A nanobody against Acetoanaerobium MutT

The target was the mutator protein MutT (8-oxo-dGTPase) from Acetoanaerobium.

Target sequence: MILSTHCYIERDDQILMMHRIKKKNDIHMNRWVGLGGKMNPGETPEQCIIREIYEESNLKANSVKLHGFITFPDFMGDNDWYMFLFSCDDFSGDVIENEEGKLKWISKSDINQLNMLEGDKIFMEWMNKYNFFTARFTYKDDDLIDYSLDTII

Starting nanobody, numbered sequentially: QVQLVESGGGLVQPGGSLRLSCAASGSIVRSLFMGWYRQAPGKQRELVAHIVGSDTKKYADSVKGRFTISRDNAKNTVYLQMNSLKPEDTAVYYCNERRLGYDSSRGIYRLSEDSWGQGTQVTVSS

This is the structural model for those sequences.
Amino acid sequence: MILSTHCYIERDDQILMMHRIKKKNDIHMNRWVGLGGKMNPGETPEQCIIREIYEESNLKANSVKLHGFITFPDFMGDNDWYMFLFSCDDFSGDVIENEEGKLKWISKSDINQLNMLEGDKIFMEWMNKYNFFTARFTYKDDDLIDYSLDTII
Amino acid sequence: QVQLVESGGGLVQPGGSLRLSCAASGSIVRSLFMGWYRQAPGKQRELVAHIVGSDTKKYADSVKGRFTISRDNAKNTVYLQMNSLKPEDTAVYYCNERRLGYDSSRGIYRLSEDSWGQGTQVTVSS
């Protein structure tokens, strides 16, 4: 099983989004995502997400807020994925892009127009409604076929 | 909060090597950012290297390929291996850390303010 973190960095009604850039003829990845990645052995979710933000954007997140824990059964690489979902509105530094993709500040009003996984649009709305939630999103290939909102606080 | 003590500085000829050590008074497991900064006389303190978590490293352009940062959590120590030293590397070198902690007044985890050691002098001259 894969433990991961994901974060939406916010400033002035904008969200820092990454456009994933494919490097070969495979067309599977051309979507916008937040920042994040896999947890290293012994990391807490907070340590992981602050490190990933720094790696991917050069920003130092001074604090992060945990919003949810999401299960993706049989998602990528025949693995169950588990994701800690965060936001960040307190950071320092200037954005410097890494190899994983291009970074852009996207207005919140434009987010729904981005090529994002459908489940991402759903749990982003839940981040605005709830303090904390647990959920499951089930995909077949890149199609969302089922989901549940399990715990709300 | 931990105290940081640098050591390993000294006088060395151009092309030489030094290994700086930064000993912490306690556990560095929660010291998410650890790094080395330097300050030459009359200049601002500048980043030399960061290590973030166990193995994410960033270096100033002026030291890339010559300096290596590492950490040993079991010994509560961060190192800076400095090779191919140049006169422009002459400075006081400071160990730095920012640790992640729970801020109960805000109910969130926060990265601490910078914590600094006392510095160790590195002098590179013929």

Structures and outcomes alike came from computer prediction, and nothing was measured in a laboratory.

The first variant changed the binder's L to I at position 32, D to S at 55 and K to R at 58. L32 in CDR1 had rested against target Q47 and I50. In CDR2, D55 had no steady contact, while K58 hydrogen-bonded to target N58 and the Y54 backbone. The variant ranked better and became the running best. I32 and R58 kept the same partners, and S55 grazed target N40. Shedding a negative charge near the target's glutamates may have helped, though no substitution was isolated.

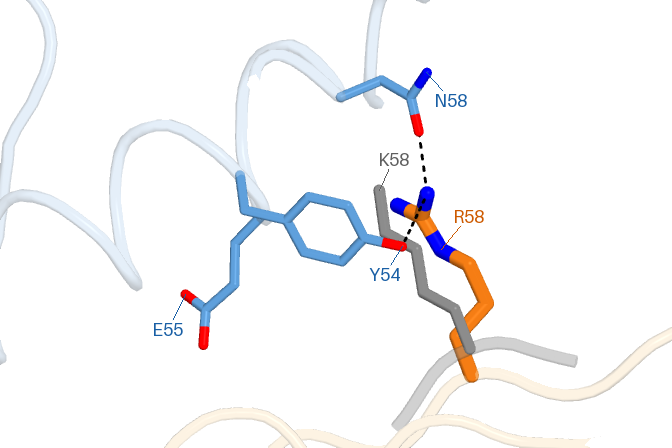
K to R at position 58 with target Y54, E55 and N58; close-ups show old side chains in gray, new ones in orange and target residues in blue. Dashes in these pictures mark polar contacts in a single prediction; some don't hold up in repeat predictions, and the text doesn't count them.

Next came I to A at position 32, S to D at 55 and L to F at 100 in CDR3. I32 had touched target Q47 and I50, S55 had brushed N40, and L100 had leaned on E46. This ranked far worse, with no reliable binding pose. Shrinking one hydrophobic contact while enlarging another may have spoiled the fit.

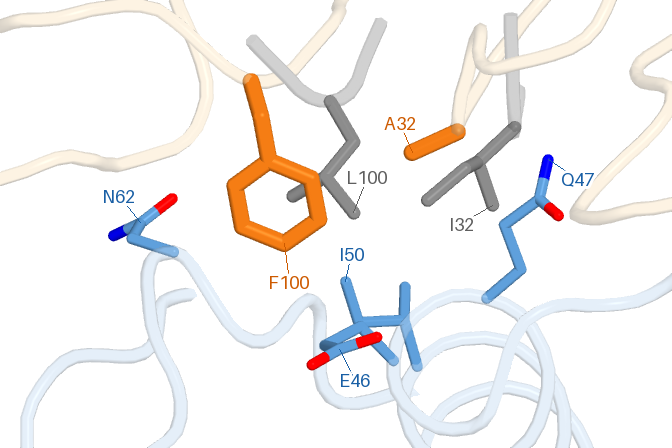
L to F at position 100 and I to A at 32, with target E46, Q47, I50 and N62.

Another variant paired L to T at position 100 with L to F at 111. L100 had contacted target E46, and L111 had lain against target N62, their backbones hydrogen-bonded. It came out far behind in the prediction. No trustworthy complex emerged, so neither substitution could be singled out.

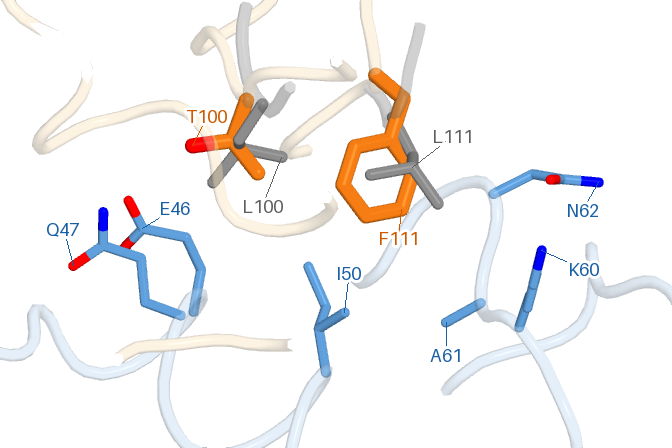
L to F at position 111 and L to T at 100, with target E46, I50, K60 and N62.

Also in CDR3, I to V at position 108 accompanied R to P at 110. I108 had skimmed target S63, and R110 had formed a salt bridge with target D90. The pair was predicted to be very harmful, leaving the pose uncertain. Proline cannot form that bridge and restricts the backbone, making it the likelier cause.

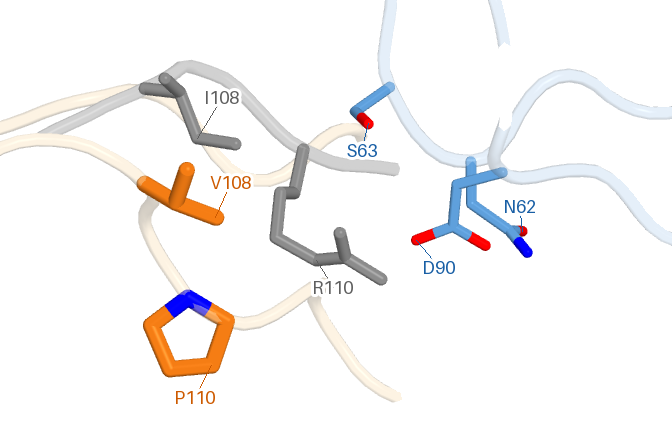
R to P at position 110 and I to V at 108, overlaid on the earlier pose, with target N62, S63 and D90.

L to Y at position 111 was tried with S to T at 112. L111 had paired with target N62, whereas S112 had no steady partner. The variant ranked worse. Y111 kept the backbone bond and reached target I50, and T112 touched N62, but the binder's L100 left target E46. The larger ring may have displaced its neighbour.

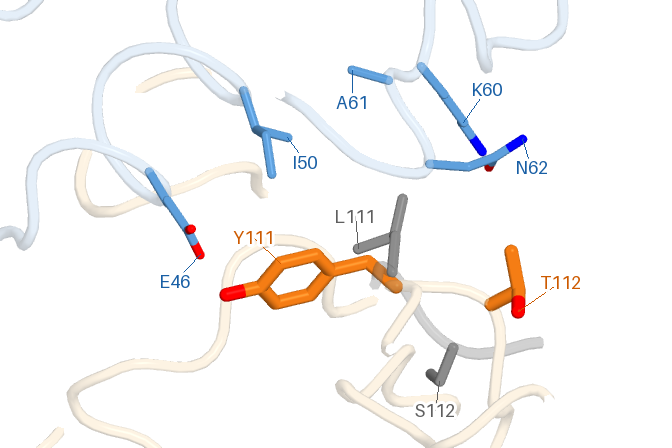
L to Y at position 111 and S to T at 112, with target E46, I50, K60 and N62.

The following variant changed F to K at position 33, R to I at 58 and R to T at 98. F33 had covered target I50, Y54 and K60. R58 had hydrogen-bonded to target Y54 and N58, and R98 to N62, close to the like charge of K60. Binding was predicted to diminish sharply, and no dependable pose remained. Placing lysine on a largely hydrophobic patch, beside a target lysine, was one plausible cause.

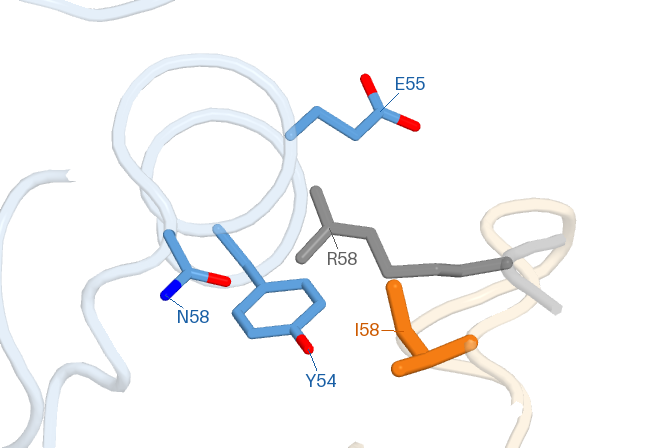
R to I at position 58, with target Y54, E55 and N58.

F to M at position 33 was combined with V to I at 52 and Y to K at 109. Besides F33's patch, this involved V52's contacts with target R51 and Y54, and Y109's faint one with S63. The design ranked far worse and could not be placed confidently. Although two substitutions preserved hydrophobicity, side-chain shape may have mattered too.

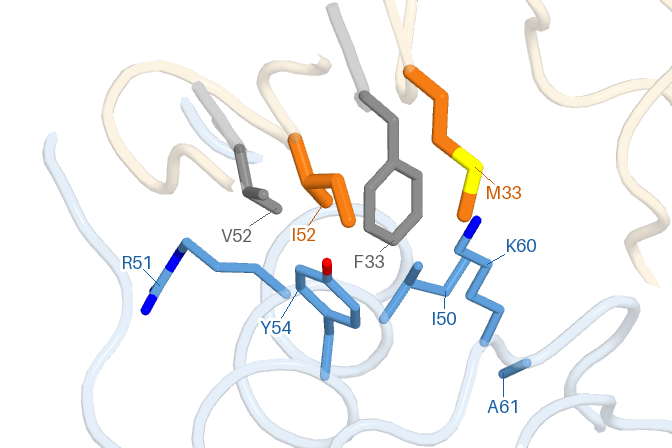
F to M at position 33 and V to I at 52, with target I50, R51, Y54 and K60.

Then came G to V at position 53 and R to Q at 98. G53 had scarcely reached target R51, and R98 had bonded to target N62 while sitting near K60. This variant came out ahead in the prediction and became the running best. V53 settled against target E43, Q47 and R51, while Q98 hydrogen-bonded to K60, which the binder's L111 now also touched. Filling empty space and replacing repulsion with a hydrogen bond could both have contributed.

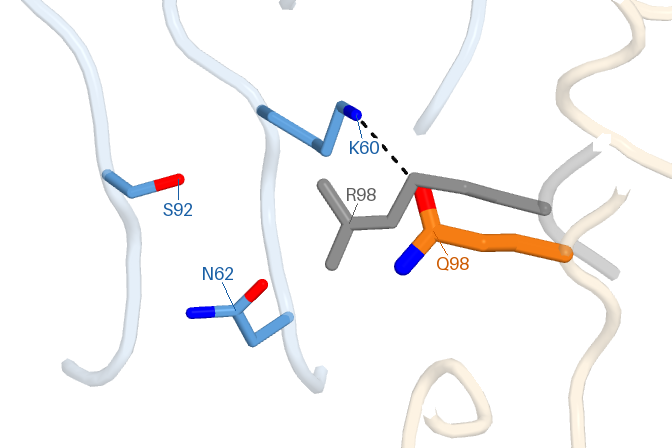
R to Q at position 98, with target K60, N62 and S92.

F to Y at position 33 went with H to W at 50. Both old residues had met target Y54, F33 by packing and H50 through a hydrogen bond. The substitutions were predicted to be harmful. Y33 touched target I50 and K60, and W50 touched K60, but neither held Y54, and the binder's R58 lost its grip there too. Two larger rings probably crowded this spot.

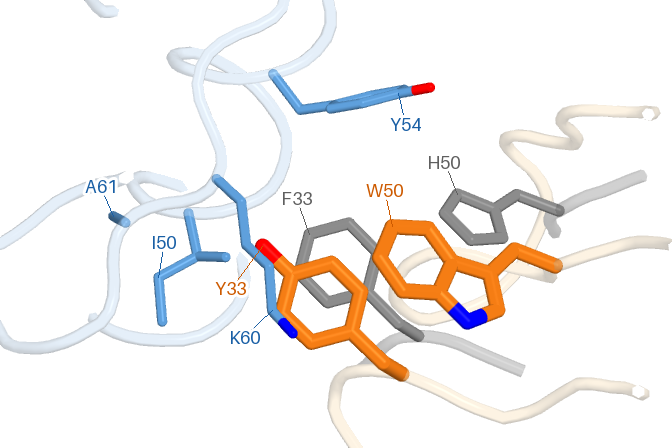
F to Y at position 33 and H to W at 50, with target I50, Y54 and K60.

Within CDR2, H to V at position 50 was paired with V to M at 53. H50 had hydrogen-bonded to target Y54, and V53 had touched E43, Q47 and R51. The variant ranked far better and took over as the running best. V50 packed against Y54, and M53 kept all three partners. A compact hydrophobic group may have suited the tyrosine ring, and flexible methionine may have fitted the helix more closely, but their shares could not be separated.

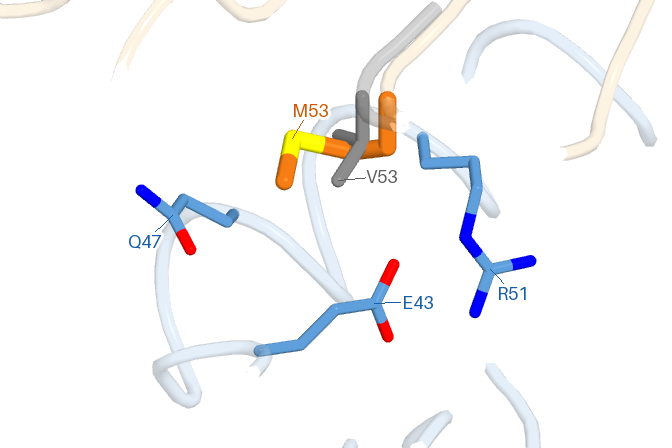
V to M at position 53, with target E43, Q47 and R51.

The next substitutions were F to S at position 33 and T to V at 56. F33 had spanned target I50, Y54 and K60, while T56 had touched R51 and hydrogen-bonded to E55. Together they were predicted to diminish binding greatly. S33 made no steady contact, and V56 touched target R51, Y54 and E55 without the bond. New CDR3 contacts apparently could not replace the ring and the hydroxyl.

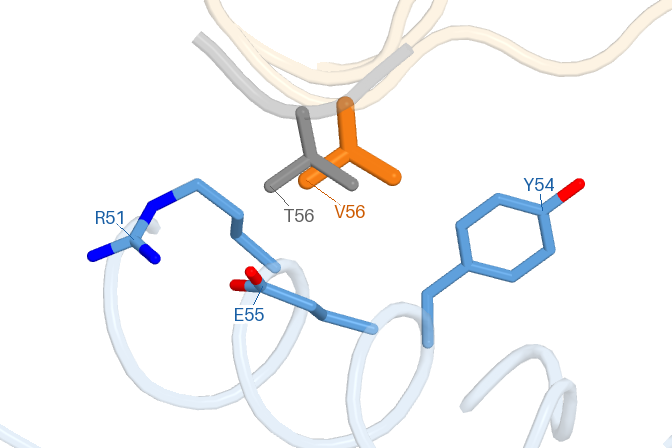
T to V at position 56, with target R51, Y54 and E55.

I to V at position 108 returned alongside L to S at 111. I108 had grazed target S63, and L111 had lain against K60 and N62. The result ranked far worse. V108 lost contact. S111 kept the backbone pairing and added a bond to N62, but left K60, as did the binder's Q98. Leucine's bulk had probably supported that region.

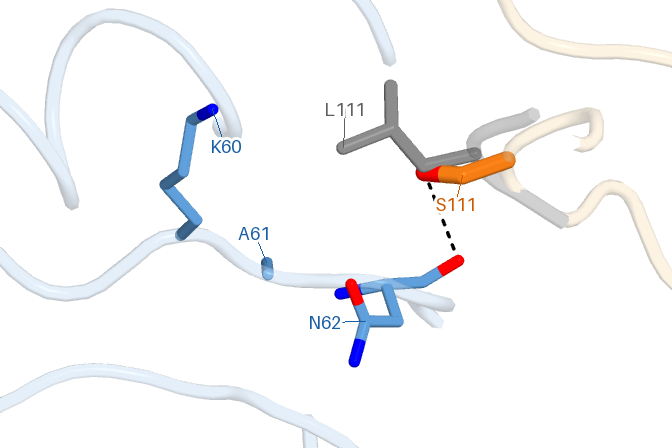
L to S at position 111, with target K60, A61 and N62.

I to A at position 32 was also tried with T to M at 56. I32 had rested on target Q47 and I50, and T56 had bonded to E55. This came out behind in the prediction. A32 seemed too short to reach the helix, and M56 touched target R51, Y54 and E55 but lacked the hydrogen bond.

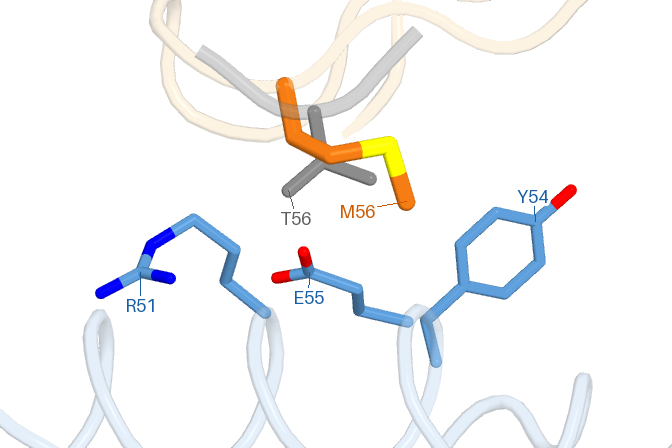
T to M at position 56, with target R51, Y54 and E55.

F to W at position 33 and T to K at 56 again replaced the ring over target I50, Y54 and K60 and the hydroxyl bonded to E55. The pair was predicted to be strongly harmful. W33 missed I50, and K56 touched Y54 and E55 without forming a salt bridge. The binder's M53 also left target E43, suggesting that the larger side chains shifted the fit.

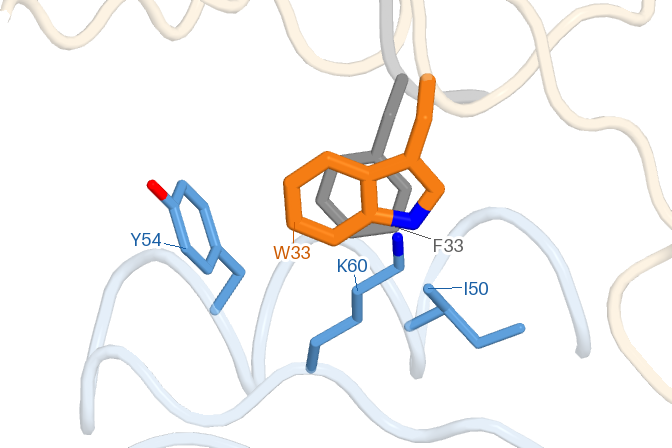
F to W at position 33, with target I50, Y54 and K60.

In CDR1, R to L at position 30 joined F to V at 33. R30 had only brushed target Q47, unlike F33 with its three partners. The variant ranked worse. L30 remained marginal and V33 had no steady contact, so the missing ring was the likelier explanation.

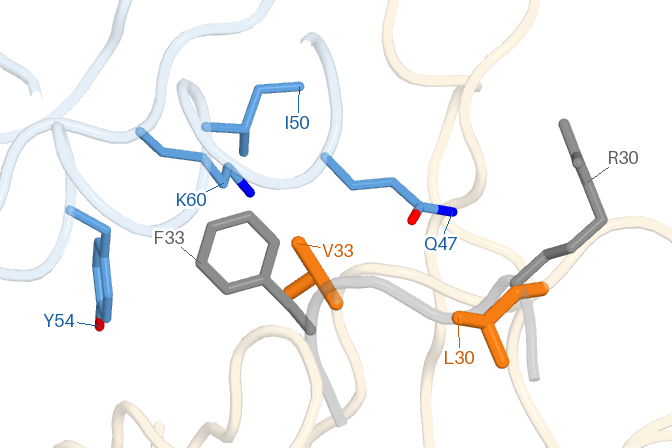
F to V at position 33 and R to L at 30, with target Q47, I50, Y54 and K60.

F to Y at position 33 was then paired with S to G at 55. F33 had held its usual patch, and S55 by now hydrogen-bonded to target N40. This came out far behind in the prediction. Y33 kept all three contacts, but G55 made none, and the binder's M53 lost target E43 and R51. Glycine may have loosened CDR2, although tyrosine's added hydroxyl could also have contributed.

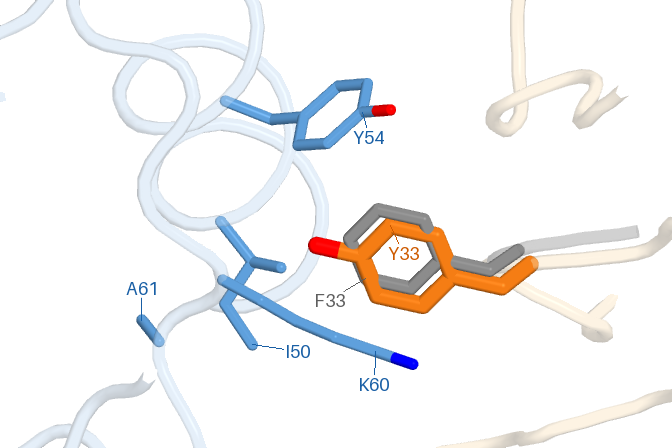
F to Y at position 33, with target I50, Y54, K60 and A61.

The best design overall was the one that introduced V50 and M53, carrying forward I32, S55, R58 and Q98. It ranked far better than the start, with a confidently predicted interface.

Final sequence: QVQLVESGGGLVQPGGSLRLSCAASGSIVRSIFMGWYRQAPGKQRELVAVIVMSSTKRYADSVKGRFTISRDNAKNTVYLQMNSLKPEDTAVYYCNEQRLGYDSSRGIYRLSEDSWGQGTQVTVSS

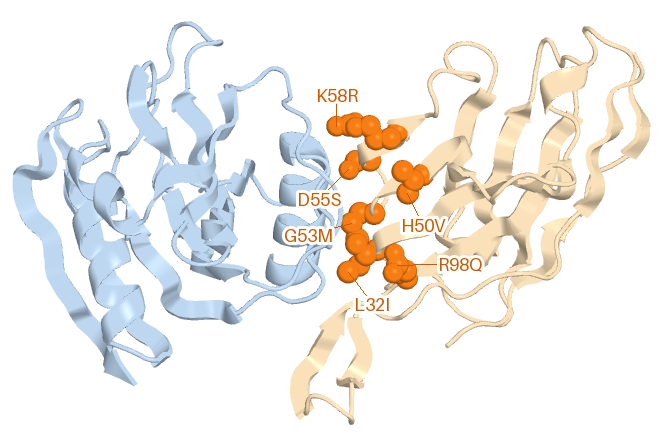
The final complex, with the target in pale blue, the binder in pale orange and side chains that differ from the start as orange spheres.

For this target, the predictions favored close hydrophobic packing along its helix from E46 to E55, supplied by the binder's I32, F33, V50, V52, M53 and L100. Around that core they favored small hydroxyl groups at binder positions 55 and 56 for target N40 and E55, arginine at 58 beside target Y54, and neutral glutamine at 98 facing target K60. In CDR3, they favored R110 opposite target D90 and L111 against target K60 and N62.

Every variant that replaced F33, T56, L100 or L111 fell behind, though always with other substitutions present. The predictions therefore argued against stripping away those contacts or crowding them with larger rings, and likewise against alanine at 32, proline at 110 and positive charge beside target K60.